Client: A valine sits on a helix in the middle of this site, close to several acidic side chains. The target is a stress-response A/B barrel domain-containing protein from Ignatzschineriaceae, and the binder is an antibody Fv.

Target: MVKHIVLVRFKKETSQAAIRAIFEKIRALESVLPTMQSFDYGLYNGAEARYKGFDYAFYMTFNNAQERDEYLVHPEHVKVGTELRSMLDPEGSESFFAFDYDTDLL

Starting design: VH: QVELVQSGAEVKKPGESLKISCKGSGYSSSISTAGWVRQAPGKGLEWMGIIFLRTSVIRYSPSFQGQVTISADKSISTAYLQWSSLKASDTAMYYCATLKPSSLAFDYWGQGTLVTVSS VL: DIALTQPASVSGSPGQSITISCTGTSSDVRLFIFLSWYQQHPGKAPKLMIYDVSKRPSGVSNRFSGSKSGNTASLTISGLQAEDEADYYCSSLDVEKYQYVFGGGTKLTVL

In silico complex, binder last:
Amino acid sequence: MVKHIVLVRFKKETSQAAIRAIFEKIRALESVLPTMQSFDYGLYNGAEARYKGFDYAFYMTFNNAQERDEYLVHPEHVKVGTELRSMLDPEGSESFFAFDYDTDLL
Amino acid sequence: QVELVQSGAEVKKPGESLKISCKGSGYSSSISTAGWVRQAPGKGLEWMGIIFLRTSVIRYSPSFQGQVTISADKSISTAYLQWSSLKASDTAMYYCATLKPSSLAFDYWGQGTLVTVSS
Amino acid sequence: DIALTQPASVSGSPGQSITISCTGTSSDVRLFIFLSWYQQHPGKAPKLMIYDVSKRPSGVSNRFSGSKSGNTASLTISGLQAEDEADYYCSSLDVEKYQYVFGGGTKLTVL
């Protein structure tokens, strides 16, 4: 099972409504990409200041790497992902971070 | 590593039909995408279209929409490019390529299929 | 409709650096999110050299670098070698239409 975790930092002054709207667009991809599973998102709520300035994360799972790879190149995902990227803080090189792992390795 | 193996060179006459193939092989023999790129003799690269093998979603270049048919058989990891009636102007090298998942660039390319259409 | 314009040819001597430009016909900077560069030797399939404007695939020499400014992307080859003599193509994705476009290509001659 492949886990796909994405951390983001939005532009200053981005409204909570706009943030919810883009994440719900990502969730809506489940209707056209049924291999996308277990989607969740949220605001950082850690007790420690170890989040490296990323304010939000979202998470989803895939049965395998092939299904994740198909998701990443899918036309509907690319449109939504490009919209998300336009909302991210342009300062610095790291307003978007993706970490993927396969639970069948190690 | 993905390896893309294309069908052999073709010599055809105007008006004939043709279907050429591109098969994924190697460790991960299942390909998820296949793009088709034309290169006329002495000319540059032209993107023709792409197919997503699992979903059969197809996107054509406007220049090639209605001129060719892109199809696939995912059970054998194979994509196809097809003409119903070849023209002399279809003489070209035809490459297939697959997308790099994180970057949307074509990172694996087939060896090419030379199609020659002459009277 | 987007188009990518490249110079027809560039030349350099061994050891020098050269730059190949790729200019879009639209001022929409989104054309350069998924910009890639391909090298093609005569009779061979293209090879991906740069993706996402400036990133190198595994196995591509760090002599190859990519950048952008405005609606122009650039491929820079440092420490020019005879084996770099090839045709070079830029390519971009129109995200809204999911349509790729290639530049017209640039022939690099190493003198």

Consultant: That residue is target Val73, numbering sequentially along each chain. Heavy-chain Phe52, Leu99 and Leu104 surround it, while light-chain Tyr98 hydrogen-bonds to its backbone. All structures and binding effects here are computed, and only experiments could confirm them.

Client: What does light-chain Y98L, in CDR-L3, do?

Consultant: It is predicted to weaken binding greatly. Besides making that hydrogen bond, the tyrosine rests against target Pro75 and Val78. Leucine has neither ring nor hydroxyl, which may explain the loss, but the mutant cannot be placed reliably on the target.

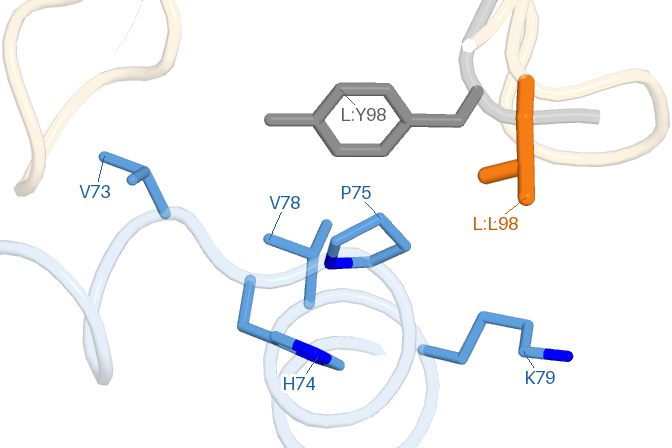
Light-chain Y98L overlaid on the earlier pose, with the old side chain gray, the new one orange, and target Val73, Pro75, Val78 and neighbours blue. These views use one predicted model apiece and draw its polar contacts as dashes; a bond that most other predictions lack is treated as absent in the text.

Client: And heavy-chain T33S, in CDR-H1?

Consultant: Computed binding hardly moves. Threonine only grazes target Val73, and serine makes no lasting contact. Nearby, heavy-chain Arg54 trades its salt bridge with target Glu70 for a backbone hydrogen bond. The starting design stays.

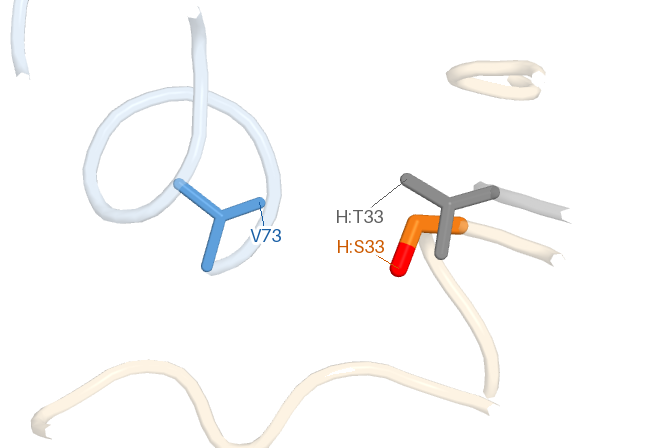
Heavy-chain T33S beside target Val73.

Client: What about heavy-chain L104P, in CDR-H3?

Consultant: This mutant outperforms the start in silico and becomes the best design so far. Leucine lies against target Val73 and Val78, whereas proline just brushes Val73. However, heavy-chain Thr55 and Val57 now engage target His74, and light-chain Glu96 reaches target Lys79. Proline may shape the loop so that its neighbours settle better.

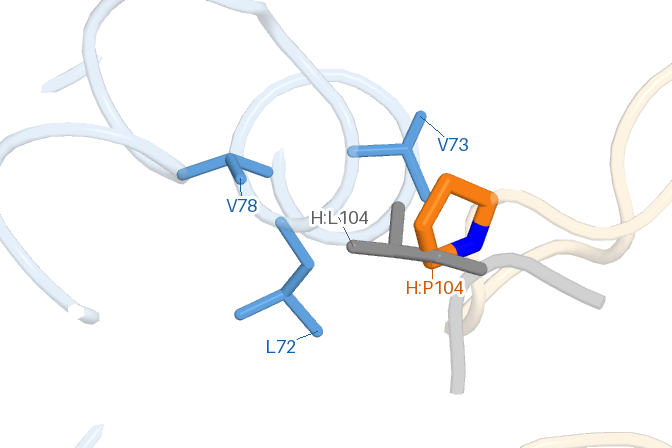
Heavy-chain L104P with target Leu72, Val73 and Val78.

Client: How does heavy-chain P104F compare?

Consultant: Computed binding goes down, so proline stays. Phenylalanine restores contact with target Val73 and Val78, but light-chain Glu96 loses target Lys79. Both larger residues touch more here yet fare worse, suggesting that loop shape or fit matters more than direct contact.

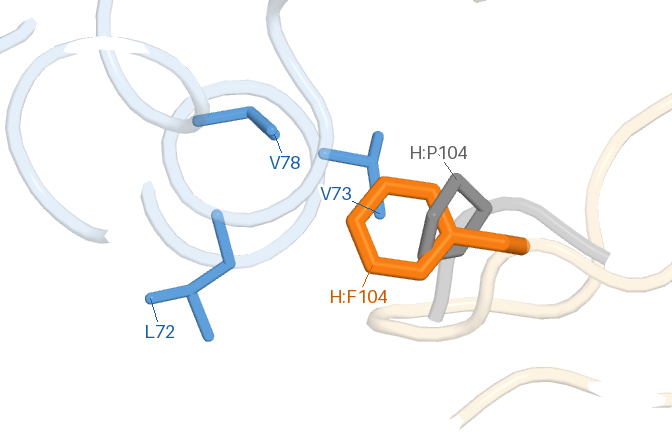
Heavy-chain P104F with target Leu72, Val73 and Val78.

Client: Suppose heavy-chain L99W, in CDR-H3, comes with light-chain Y98D?

Consultant: The pair is predicted to be severely damaging and is dropped. Both original residues contact target Val73, and the mutant has no dependable binding geometry. Tryptophan might crowd that valine, and aspartate would bring charge to a nonpolar patch, but their effects cannot be separated.

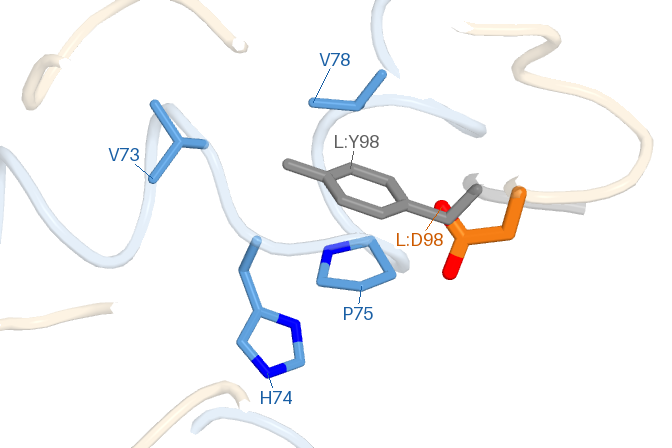
Light-chain Y98D overlaid on the earlier pose, near target Val73, Pro75 and Val78.

Client: What happens with heavy-chain F52I, in CDR-H2?

Consultant: It is predicted to destabilize the complex sharply. Phenylalanine covers target Val73, His74 and Pro75, while the contacts of isoleucine are too uncertain to describe. A branched side chain probably cannot reproduce the ring's broad, flat surface.

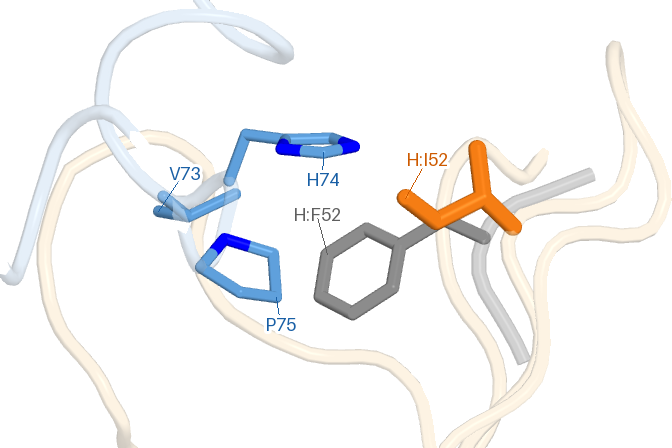
Heavy-chain F52I overlaid on the earlier pose, against target Val73, His74 and Pro75.

Client: And heavy-chain R54F, in the same loop?

Consultant: That is predicted to strengthen binding, and it joins heavy-chain Pro104 in the best design so far. Arginine forms a salt bridge with target Glu70. Phenylalanine instead lies along target Gln66, Glu67 and Glu70, with its backbone hydrogen-bonded to Glu70. Even polar side chains have carbon stems, and covering them may be worth more than an exposed charge pair. Heavy-chain Ser30 also meets target Gln66, though light-chain Glu96 leaves target Lys79.

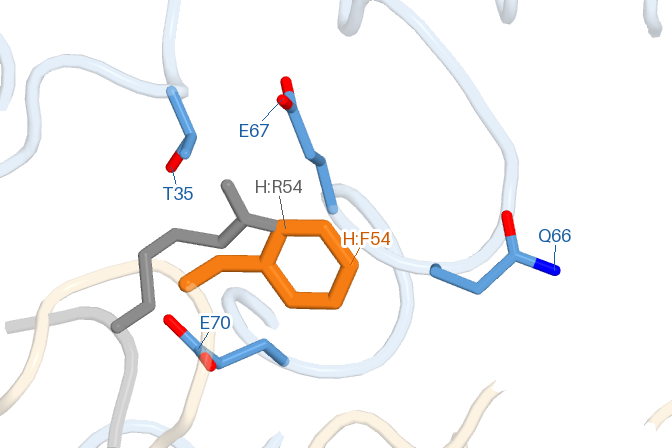
Heavy-chain R54F with target Gln66, Glu67 and Glu70.

Client: Next door, what does heavy-chain L53T do?

Consultant: It is predicted to be tolerated, without a gain, so it is not carried forward here. Either residue hydrogen-bonds to target Glu70 through its backbone, which may be why the side chain matters little.

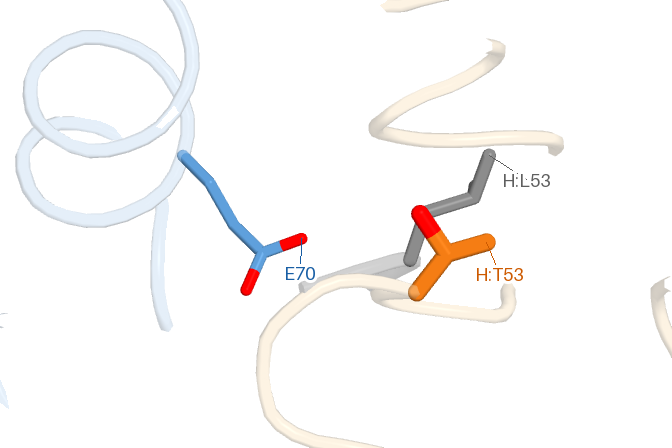
Heavy-chain L53T beside target Glu70.

Client: How does heavy-chain F52V fare?

Consultant: Computed binding goes down steeply. In the best design so far, the ring spans target Glu70, Val73, His74 and Pro75. Valine is probably too short to bridge them, and no trustworthy arrangement emerges.

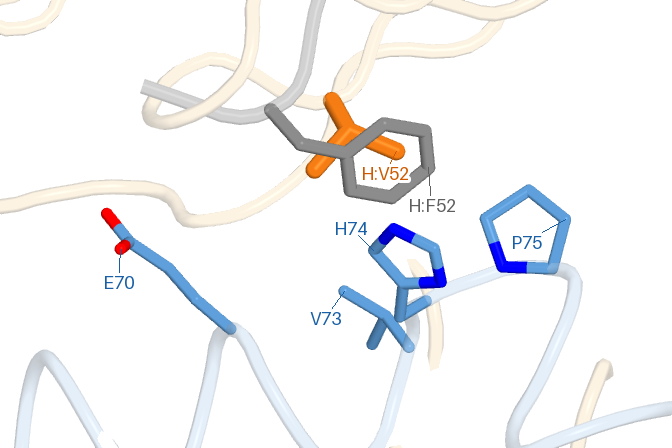
Heavy-chain F52V with target Glu70, Val73, His74 and Pro75.

Client: What about heavy-chain A34V, in CDR-H1?

Consultant: Predicted binding is essentially unchanged. Neither residue makes sustained contact with the target, so the added bulk seems to have nothing to engage. Alanine stays.

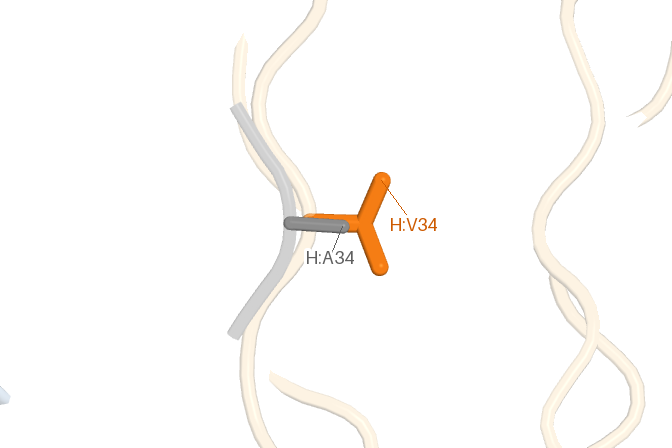
Heavy-chain A34V, with no target residue near enough to show.

Client: And heavy-chain F52K together with heavy-chain F54Y?

Consultant: This mutant underperforms badly in silico. The original rings cover target residues from Gln66 to Pro75, and their replacements cannot be positioned with confidence. Lysine may be costly to bury against target Val73, though the tyrosine's share of the loss is unknown.

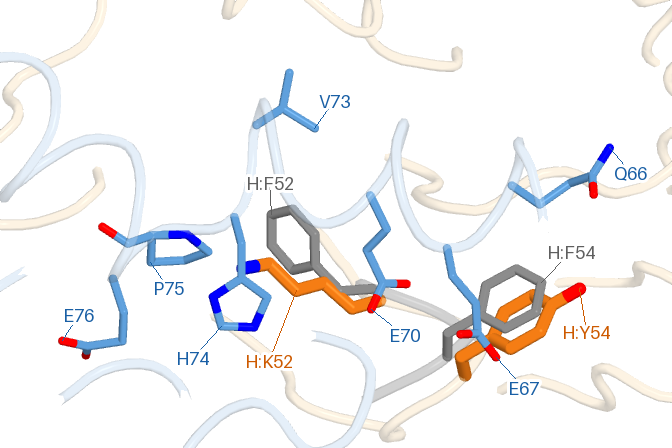
Heavy-chain F52K and F54Y overlaid on the earlier pose, near target Gln66, Glu70, Val73 and Pro75.

Client: What does heavy-chain P101G do in CDR-H3?

Consultant: Computed binding holds about level, and proline is retained. It sits against target Asp69, while glycine only skims Asp69 and Leu72. That contact apparently contributes little.

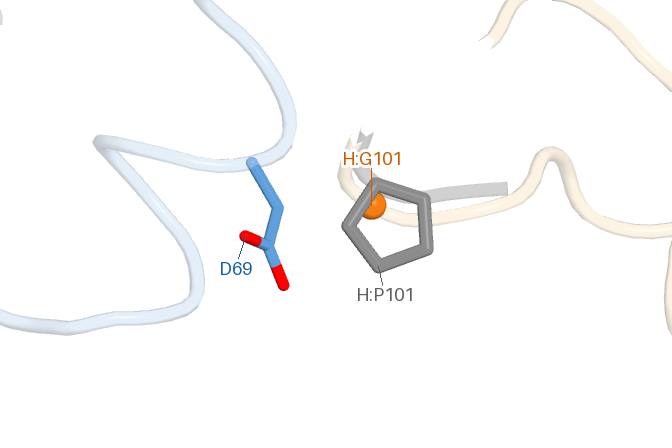
Heavy-chain P101G beside target Asp69.

Client: How about light-chain Y98I?

Consultant: It is predicted to be highly damaging, leaving no well-defined complex. Like leucine, isoleucine offers no side-chain hydrogen bond to target Val73 and no ring for Pro75 and Val78. Hydrophobicity alone seems insufficient.

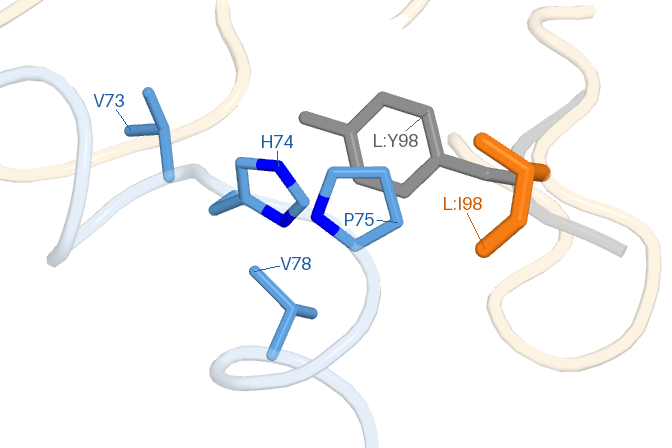
Light-chain Y98I with target Val73, Pro75 and Val78.

Client: And heavy-chain F52H?

Consultant: Histidine is predicted to weaken binding drastically, and its placement is unresolved. Its ring is smaller and more polar than phenylalanine's, so it may be a poor cover for target Val73 and Pro75.

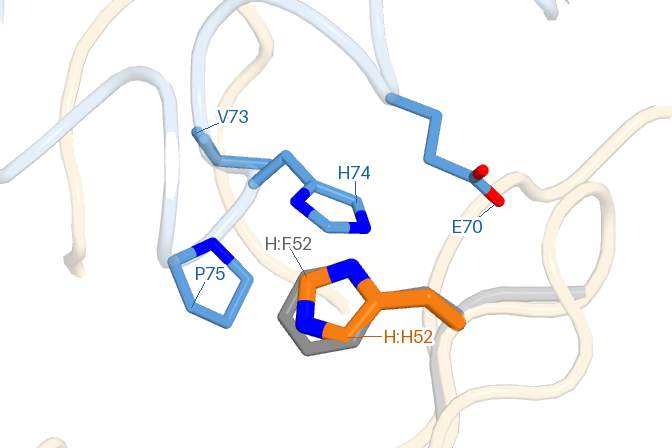
Heavy-chain F52H overlaid on the earlier pose, with target Glu70, Val73, His74 and Pro75.

Client: What if heavy-chain L53T is paired with heavy-chain S102P, in CDR-H3?

Consultant: The combination is predicted to be advantageous, and both edits enter the best design so far. Heavy-chain Thr53 keeps the backbone bond to target Glu70. Proline meets target Leu72, where serine has no stable contact, and heavy-chain Pro101 gains target Val73, although some peripheral contacts disappear. Since L53T alone is neutral, the proline probably drives the gain, perhaps by stiffening the loop, but it may depend on the threonine.

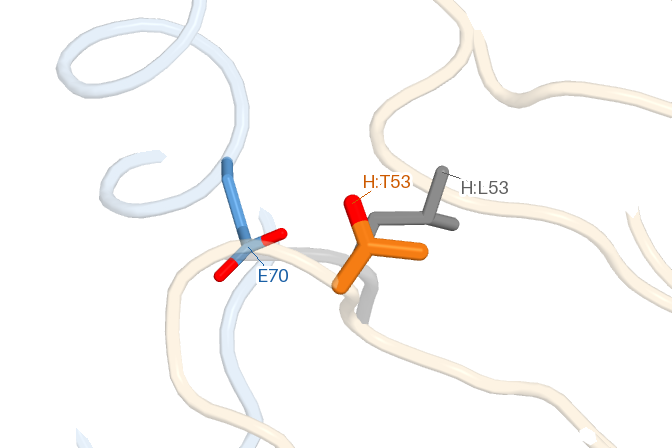
Heavy-chain L53T next to target Glu70.

Client: What does heavy-chain F52Y do?

Consultant: It is predicted to destabilize the complex, so phenylalanine stays. Tyrosine touches the same target residues, Glu70, Val73, His74 and Pro75, and light-chain Glu96 even gains a salt bridge with target Lys79. The contacts do not explain the decline, though burying the hydroxyl could carry a cost.

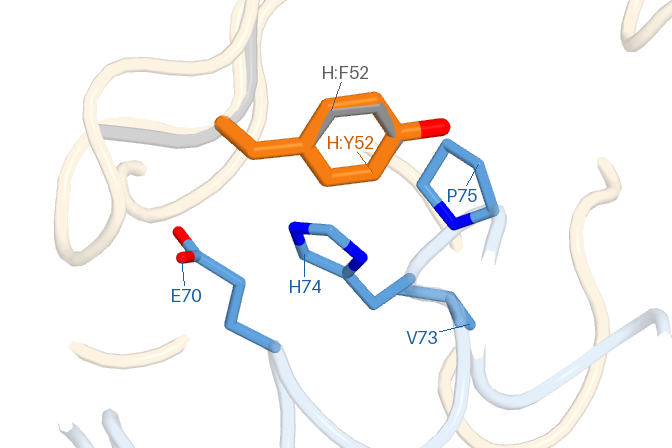
Heavy-chain F52Y with target Glu70, Val73, His74 and Pro75.

Client: Which design is best overall?

Consultant: The one carrying heavy-chain L53T, R54F, S102P and L104P. It far outperforms the start in silico, and its interface is modelled with confidence.

Final design: VH: QVELVQSGAEVKKPGESLKISCKGSGYSSSISTAGWVRQAPGKGLEWMGIIFTFTSVIRYSPSFQGQVTISADKSISTAYLQWSSLKASDTAMYYCATLKPPSPAFDYWGQGTLVTVSS VL: DIALTQPASVSGSPGQSITISCTGTSSDVRLFIFLSWYQQHPGKAPKLMIYDVSKRPSGVSNRFSGSKSGNTASLTISGLQAEDEADYYCSSLDVEKYQYVFGGGTKLTVL

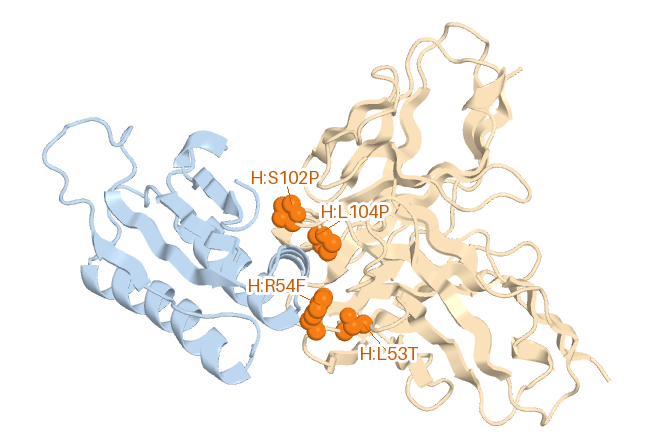
The final complex, with the target pale blue, the binder pale orange and side chains that differ from the start as orange spheres.

Client: So what does this target want from a binder?

Consultant: The predictions favor aromatic rings around target Val73 and Pro75: phenylalanine at heavy-chain 52, and tyrosine at light-chain 98, where it also bonds to the target backbone. Aliphatic replacements fare very poorly at both, as do the paired edits that put charge there. Even histidine and tyrosine fall short at heavy-chain 52. Heavy-chain Leu99 also rests on target Val73, though its own importance is not isolated.

Along target Gln66, Glu67 and Glu70, the predictions prefer phenylalanine to arginine at heavy-chain 54, despite the negative charge, with the CDR-H2 backbone and heavy-chain Thr55 supplying hydrogen bonds to Glu70. In CDR-H3 they favor proline at heavy-chain 102, seen alongside Thr53, and proline over bulkier hydrophobic residues at 104. Heavy-chain positions 33, 34, 53 and 101 tolerate the edits tried. Avoid judging an edit by added contacts alone, because a side chain can touch more of this target and still lower predicted binding.